Nanobody edits at a helix-and-loop site on a Bacillaceae phage tail protein

A leucine set between a glycine and a pair of aspartates is the most distinctive residue of this site on a phage tail protein from Bacillaceae. Its loop offers both nonpolar surface and negative charge next to the target's helices. The binder is a nanobody, numbered sequentially along its chain rather than by an antibody scheme. All structures and outcomes here come from computational prediction, not from an assay.

Target sequence: MSKLRETILNIKDIKIEKVFVPEWNVEVEVRGLSGAARNRILSKAIDNKGNINFDAMYPDLIVASLFDPELNEPIFKPEVRDAINAKSGKALERISRVAMKLSGLDDGQIDEKVKN

Starting nanobody: QVQLVESGGGLVQPGGRLRLSCAASGFTGTITAMQWYRQSPGTERELVAAIFSRDGSTDYGDSVKGRFTISRDNAKTTVYLEMNSLKPEDTATYYCSAFHSKQIYWGRGTQVTVSS

Predicted complex (target, then binder):
């Protein structure tokens, strides 16, 4: 077994932030998205007119980003996204803002200009 | 003016290969993500591949995984779709899209036809 392979696979390169959610009286672990999940959630948010629907994006973002650290699994499954939308709007906004920050999705503009 | 221009489409036999290009111009700053979509008459638009500019991470539609590869140039203004092992089911108009400044932009499409 390659020691380098094990080292890379064990490194947490995913940004993580614990968030207390007073409305639910729990602390959740919000994990930044990368790879296929981030690309898929962004692409799925494109509506049938070709525009980005951010309000439809938030439930998908929450389902993908909230993890139970003991089980190492998402807390919610995709089937419950509509039930998530029925929860406190303030709680959903707080979590989504953290998830977007950790995922690099809240930067609609780049701080550096493209060289050349 | 913001512009996405696709090229490289054409007629190819089953099992063949094609490489599509999408050149982006008129954007300020680094584009956040770029995608390829496809659509056949009478069907809904389908995600083919996506690439996130900051880290180069990718996602693929299930029907093309292992056969198609998305990539980009060093300036991150041109994306490519390398299509291998083409099947008649891959026949479609292929569209390039770019997510930038919380907006989505579209090219005009290029036709790919896989003739048995």
């Amino acid at each position: 077994m390659s020691k380098l392979r094990e080292t890379i696979l064990n490194i947490k390169d995913i940004k993580i932030e614990k968030v207390f959610v007073p409305e639910w009286n729990v602390e959740v672990e919000v994990r930044g998205l990368s790879g296929a999940a981030r690309n898929r959630i962004l692409s799925k948010a494109i509506d049938n007119k070709g525009n980005i629907n951010f309000d439809a994006m938030y439930p998908d973002l929450i389902v993908a980003s909230l993890f139970d650290p003991e089980l190492n699994e998402p807390i919610f499954k995709p089937e419950v996204r509509d039930a998530i939308n029925a929860k406190s709007g303030k709680a959903l906004e707080r979590i989504s803002r953290v998830a977007m920050k950790l995922s690099g999705l809240d930067d609609g503009q780049i701080d550096e200009k493209v060289k050349n | 003016q913001v512009q996405l221009v696709e090229s490289g489409g054409g007629l190819v036999q089953p099992g063949g290969r094609l490489r599509l290009s999408c050149a982006a111009s008129g954007f300020t700053g680094t584009i956040t993500a770029m995608q390829w979509y496809r659509q056949s008459p009478g069907t809904e638009r389908e995600l083919v591949a996506a690439i996130f500019s900051r880290d180069g991470s990718t996602d693929y539609g299930d029907s093309v995984k292992g056969r198609f590869t998305i990539s980009r140039d060093n300036a991150k203004t041109t994306v490519y779709l390398e299509m291998n092992s083409l099947k008649p089911e891959d026949t479609a108009t292929y569209y390039c899209s770019a997510f930038h400044s919380k907006q989505i932009y579209w090219g005009r499409g290029t036709q790919v036809t896989v003739s048995s």

Each trial edits the baseline, the best design so far. Trial 1 makes D59H in the binder's CDR2, where the aspartate rests against target A36 and N39 and forms a salt bridge with R40. The variant is predicted to lose much of its affinity. It has no reliable pose, plausibly because histidine gives up the charge pairing with R40.

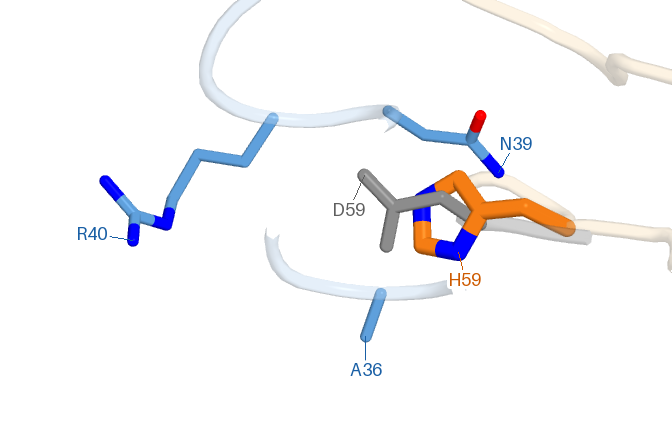
D59H near target A36, N39 and R40, with the old side chain gray, the new one orange and target residues blue. Each close-up shows one of several predicted models, with close polar atoms joined by dashes; some don't hold up in repeat predictions, and the text doesn't count them.

Trial 2 combines S57Y in CDR2 with I104L in CDR3. The serine touches target G35 and hydrogen bonds to R38 and N39, while the isoleucine lies against target I46, N51 and I52. With both installed, the binder is expected to be far inferior. The complex cannot be placed with confidence, and either the bulky tyrosine or the differently branched leucine could be responsible.

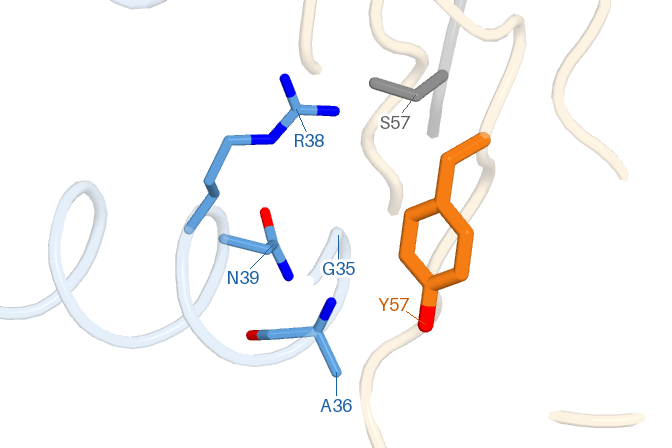
S57Y beside target G35, A36, R38 and N39.

Trial 3 makes I104V alone, shortening the side chain that meets target I46, N51 and I52. In the prediction, this form performs far worse than the baseline. No dependable pose emerges, which suggests that this largely nonpolar patch needs the full reach of isoleucine.

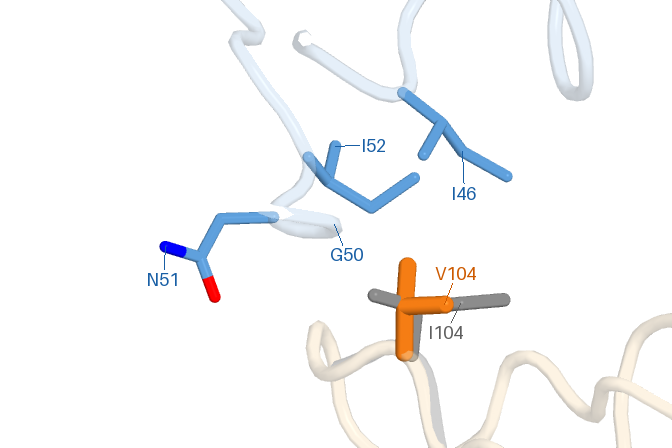
I104V overlaid on the baseline pose, with target I46, G50, N51 and I52.

Trial 4 makes S57A, removing the hydroxyl that bonds to target R38 and N39. Following the edit, predicted binding is enhanced, and the variant becomes the baseline. Alanine keeps the contact with G35 and the backbone hydrogen bond to N39. Elsewhere, binder T32 gains a bond to the backbone of target D107, and binder S101 meets target I110. The hydroxyl appears dispensable, and a smaller side chain may let the binder settle more comfortably.

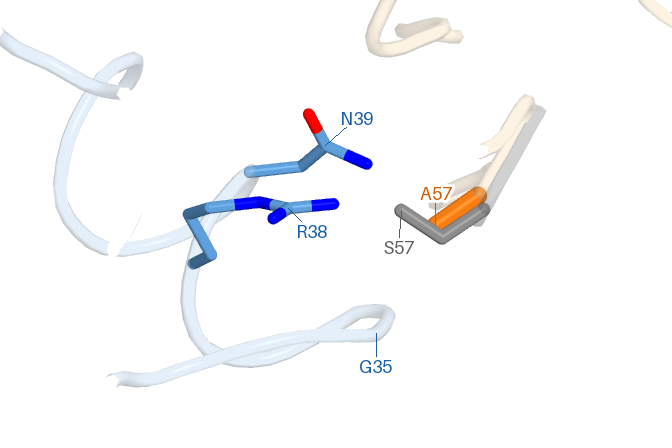
S57A beside target G35, R38 and N39.

Trial 5 makes F52Y in CDR2, where the ring lies against target R38, G104 and L105. Benchmarked against the baseline, the variant ranks far lower for predicted binding. Its placement is uncertain, and the added hydroxyl may find neither room nor a partner.

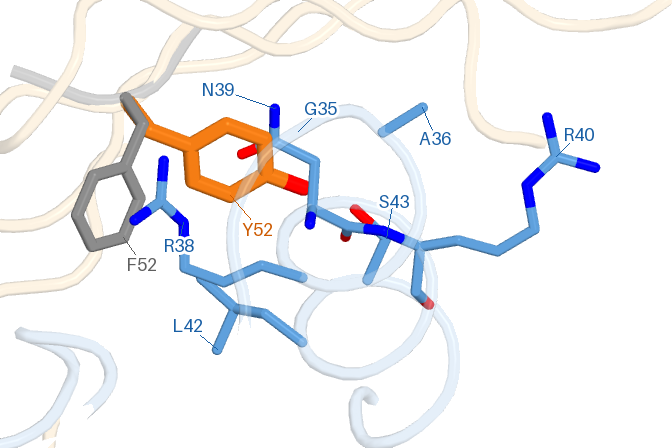
F52Y overlaid on the baseline pose, with target residues including R38, N39 and L42.

Trial 6 makes R54W in CDR2. The arginine forms a salt bridge with target D107 but also sits near the like charge of target K15. The variant's computed affinity falls sharply, and no convincing pose remains. Losing the salt bridge and adding a rigid ring probably outweigh any relief of repulsion.

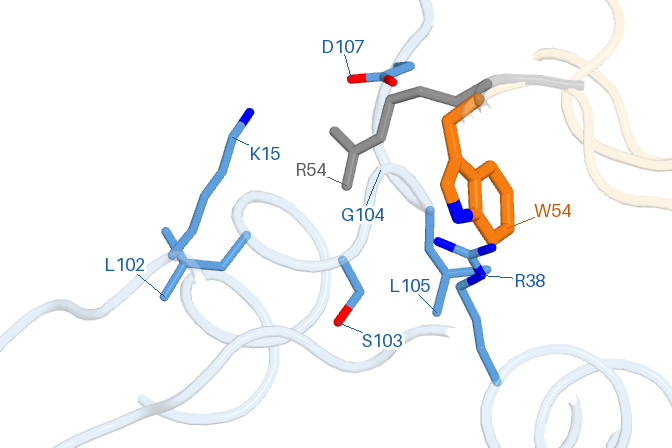
R54W overlaid on the baseline pose, with target residues including K15, G104 and D107.

Trial 7 pairs F52T with D59S. The phenylalanine covers target R38, G104 and L105, and the aspartate now touches only A36 and N39. With these edits, the binder is predicted to be much poorer. The model cannot settle on a complex. Loss of the aromatic surface is a plausible cause, but the edits are not separated.

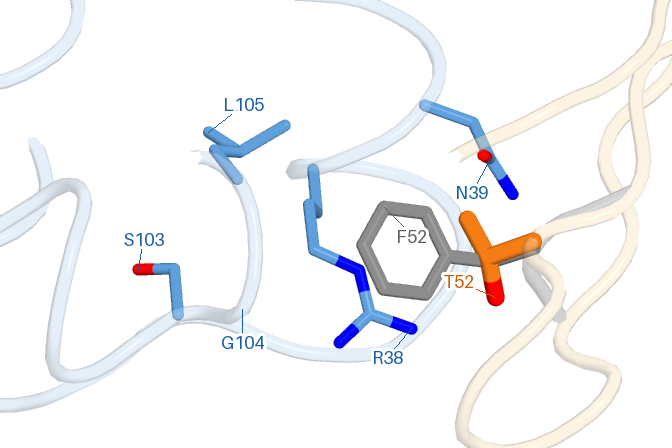
F52T overlaid on the baseline pose, with target residues including R38, G104 and L105.

Trial 8 combines A50M in CDR2 with S101N in CDR3, enlarging residues that touch target N39 and I110, respectively. The modelled variant performs far worse than the baseline. It yields no trustworthy pose, and crowding at either position could explain this.

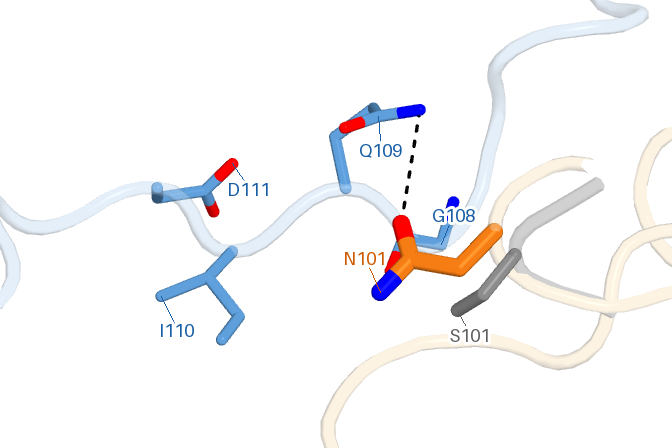
S101N near target G108, Q109, I110 and D111.

Trial 9 makes R54K and A57S. The arginine pairs with target D107, and the alanine touches G35 and bonds to N39 through its backbone. Following these edits, predicted binding is greatly reduced and the pose is unresolved. Serine restores a residue already disfavored in trial 4, so the loss cannot be assigned to lysine alone.

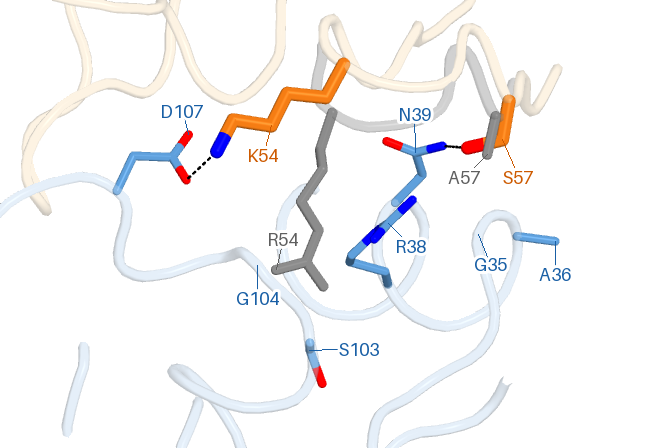
R54K and A57S with target residues including G35, N39 and D107.

Trial 10 makes T30R and T32A in CDR1. T30 has no steady contact, whereas T32 touches target L105 and bonds to the backbone of D107. The variant ranks higher than the baseline for predicted binding, and both edits are carried forward. R30 forms a salt bridge with target D106, bonds to the backbones of G104 and D106, and lies along D107 with a backbone-to-backbone hydrogen bond. A32 retains the L105 contact.

The pose also shifts. Binder F52 leaves target G104 and meets N39, binder R54 bonds to the backbone of target K101, and binder D59 bonds to N39. Binder L47 and A50 lose their contacts with target S43 and N39, respectively. Arginine's fit to the acidic loop is an attractive explanation for the gain, although neither edit is tested alone.

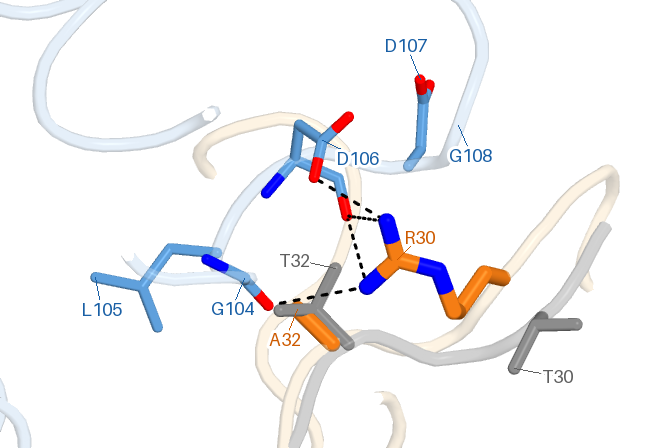
T30R and T32A with target G104 through G108, the old binder overlaid on the new pose.

Trial 11 makes D59H on this baseline, where the aspartate touches and hydrogen bonds to target N39. The variant is predicted to gain affinity and becomes the baseline. Histidine bonds to the backbone of target G35 and rests against G35 and N39. The contrast with trial 1 probably reflects context: the R40 salt bridge is no longer there to lose, and the shifted pose puts G35 within reach.

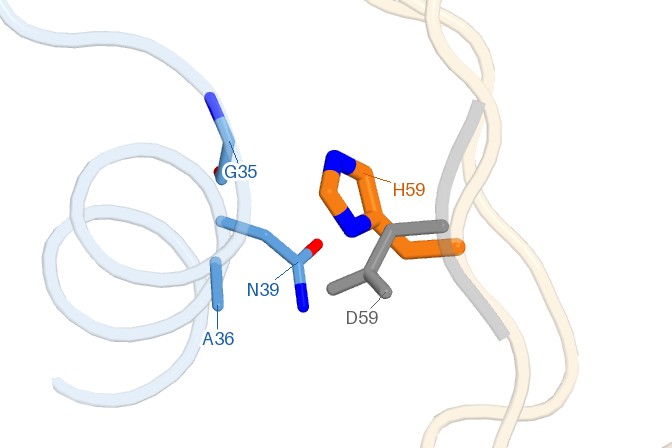
D59H beside target G35, A36 and N39.

Trial 12 combines T28Y in CDR1 with F99G in CDR3. The threonine only grazes target Q109, while the phenylalanine sits among target L42, I52, M100 and L105. With both installed, the binder is expected to be far weaker. No reliable complex is found. Emptying that hydrophobic cluster is the likelier cause, though the tyrosine may contribute.

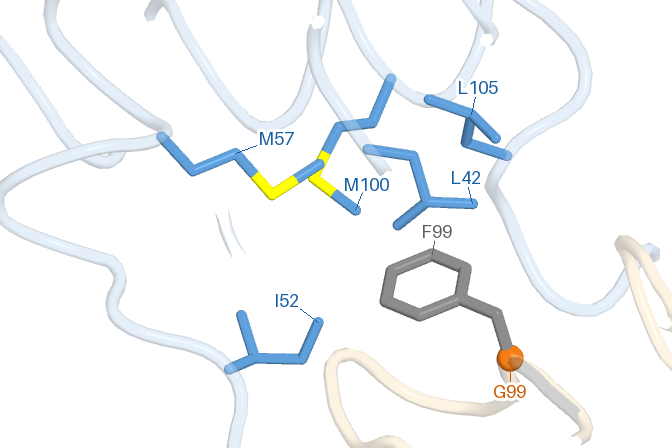
F99G overlaid on the baseline pose, with target L42, I52, M57, M100 and L105.

Trial 13 makes F52Y and F99M. F52 now contacts target R38, N39, L42 and L105, sharing the leucines with F99. This form is predicted to perform far worse than the baseline, and its pose is uncertain. F52Y was already unfavorable alone in the earlier pose, so the result says little about methionine.

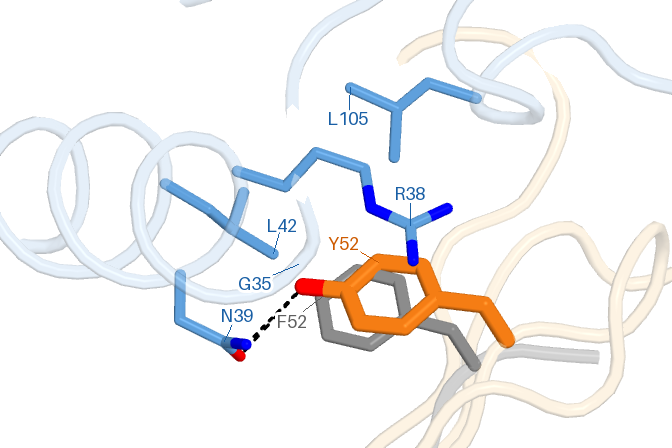
F52Y with target G35, R38, N39, L42 and L105.

Trial 14 makes A57W, at an alanine that now only brushes target R38. Following the edit, computed binding is strongly reduced. The binder cannot be placed reliably, suggesting that light contact here does not mean room for a large ring.

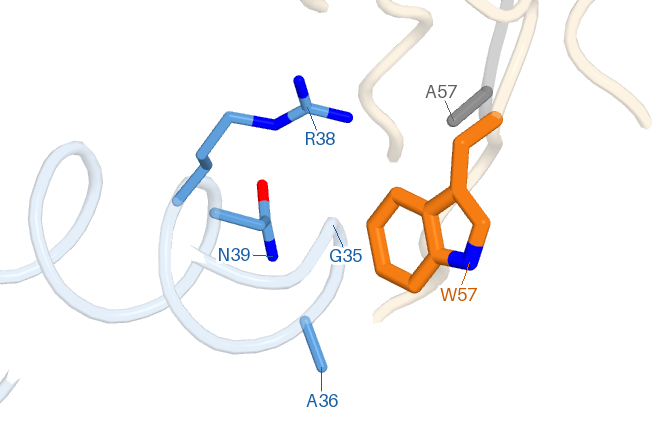
A57W beside target G35, A36, R38 and N39.

Trial 15 combines R54K with A57W. The arginine lies against target K15 and G104 and bonds to the backbones of K101 and L102, while the alanine skims R38. The variant ranks far below the baseline for predicted binding. Lysine keeps only the G104 contact, and tryptophan meets G35, A36 and N39. Binder E44 gains contact with target N48, but binder R30 loosens its hold on D106 and D107, and binder Y37 leaves target I46. Tryptophan may displace the binder, and since it is unfavorable alone, lysine's share is unknown.

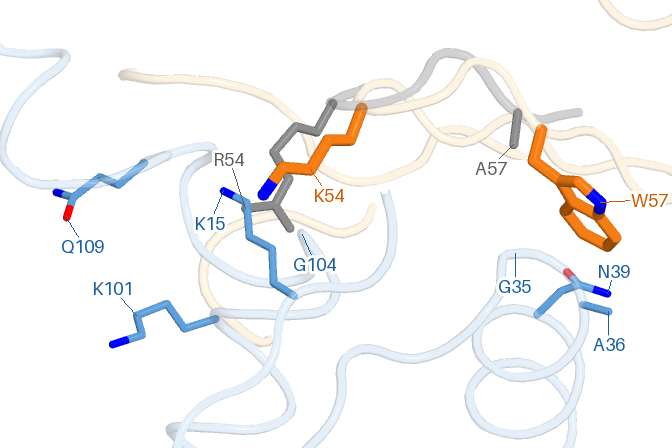
R54K and A57W with target residues including K15, G35, A36, N39 and G104.

Trial 16 makes S101N alone, replacing a serine that now hydrogen bonds to target D107. The variant is predicted to lose affinity by a wide margin. Asparagine makes only slight contact with D107, binder R54 loses its packing against target K15, and binder W106 gains contact with target I46. The longer amide apparently cannot reproduce the serine's bond.

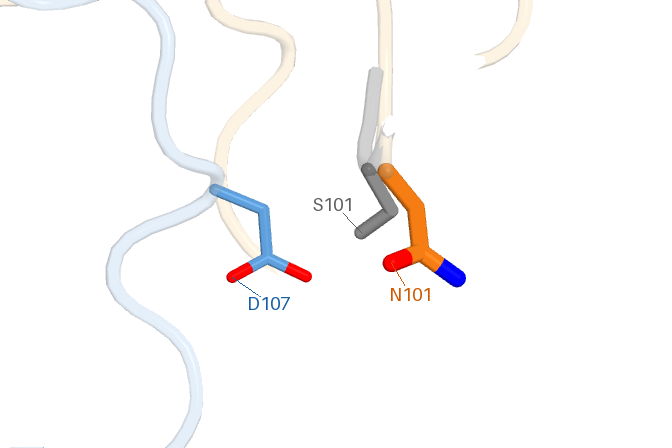
S101N beside target D107.

Trial 17 makes A32K, where the alanine rests against target L105. With lysine installed, the binder is expected to be markedly inferior. No credible pose results. Despite the nearby aspartates, a long charged side chain probably fits poorly against the leucine.

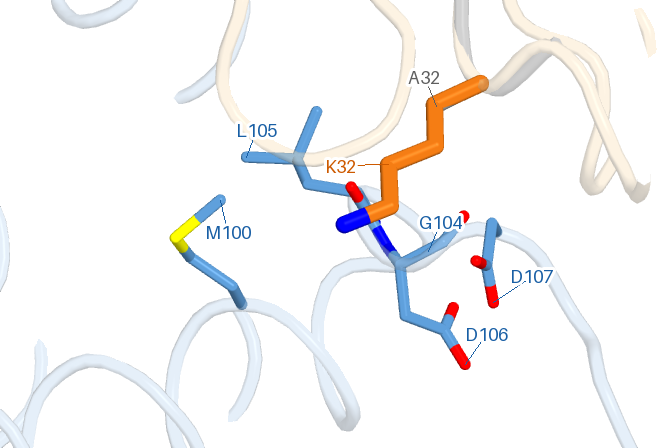
A32K overlaid on the baseline pose, with target M100 and G104 through D107.

The best design overall is the trial 11 variant, carrying T30R, T32A, S57A and D59H. Its predicted binding is far better than that of the start, and its modelled interface is moderately confident.

Final nanobody: QVQLVESGGGLVQPGGRLRLSCAASGFTGRIAAMQWYRQSPGTERELVAAIFSRDGATHYGDSVKGRFTISRDNAKTTVYLEMNSLKPEDTATYYCSAFHSKQIYWGRGTQVTVSS

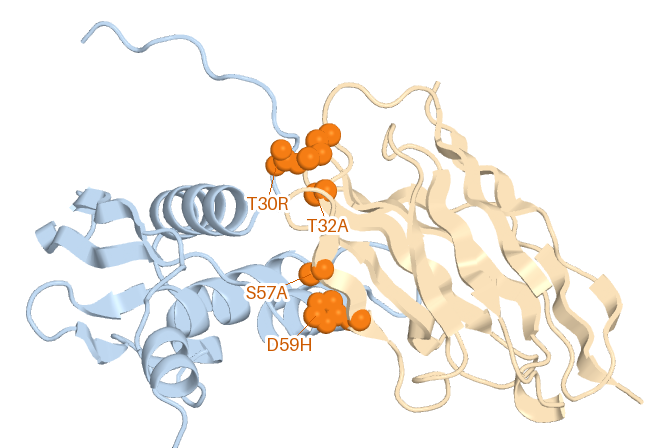
The final complex, with the target pale blue, the binder pale orange and side chains that differ from the start as orange spheres.

For this target, the predictions favor a hydrophobic center with closely fitted polar contacts around it. Binder F52 and F99 cover target L42 and L105, and binder I104 meets target I46 and I52, flanked by framework Y37 and W106. The target's acidic loop suits arginine at binder position 30, together with alanine at 32, and serine at 101. Binder R54 supplies hydrogen bonds to the target backbone. Near target G35 and N39, alanine is favored at binder position 57, and histidine at 59 only in the later background. Salt bridges from binder D55 to target R38 and from binder K102 to target E93 persist in the final model but are untested.

The predictions disfavor a hydroxyl on binder F52, a shorter side chain at 104, tryptophan at 54 or 57, asparagine at 101 and lysine at 32. Replacements of F99 also fare poorly, although they are tried only alongside other edits.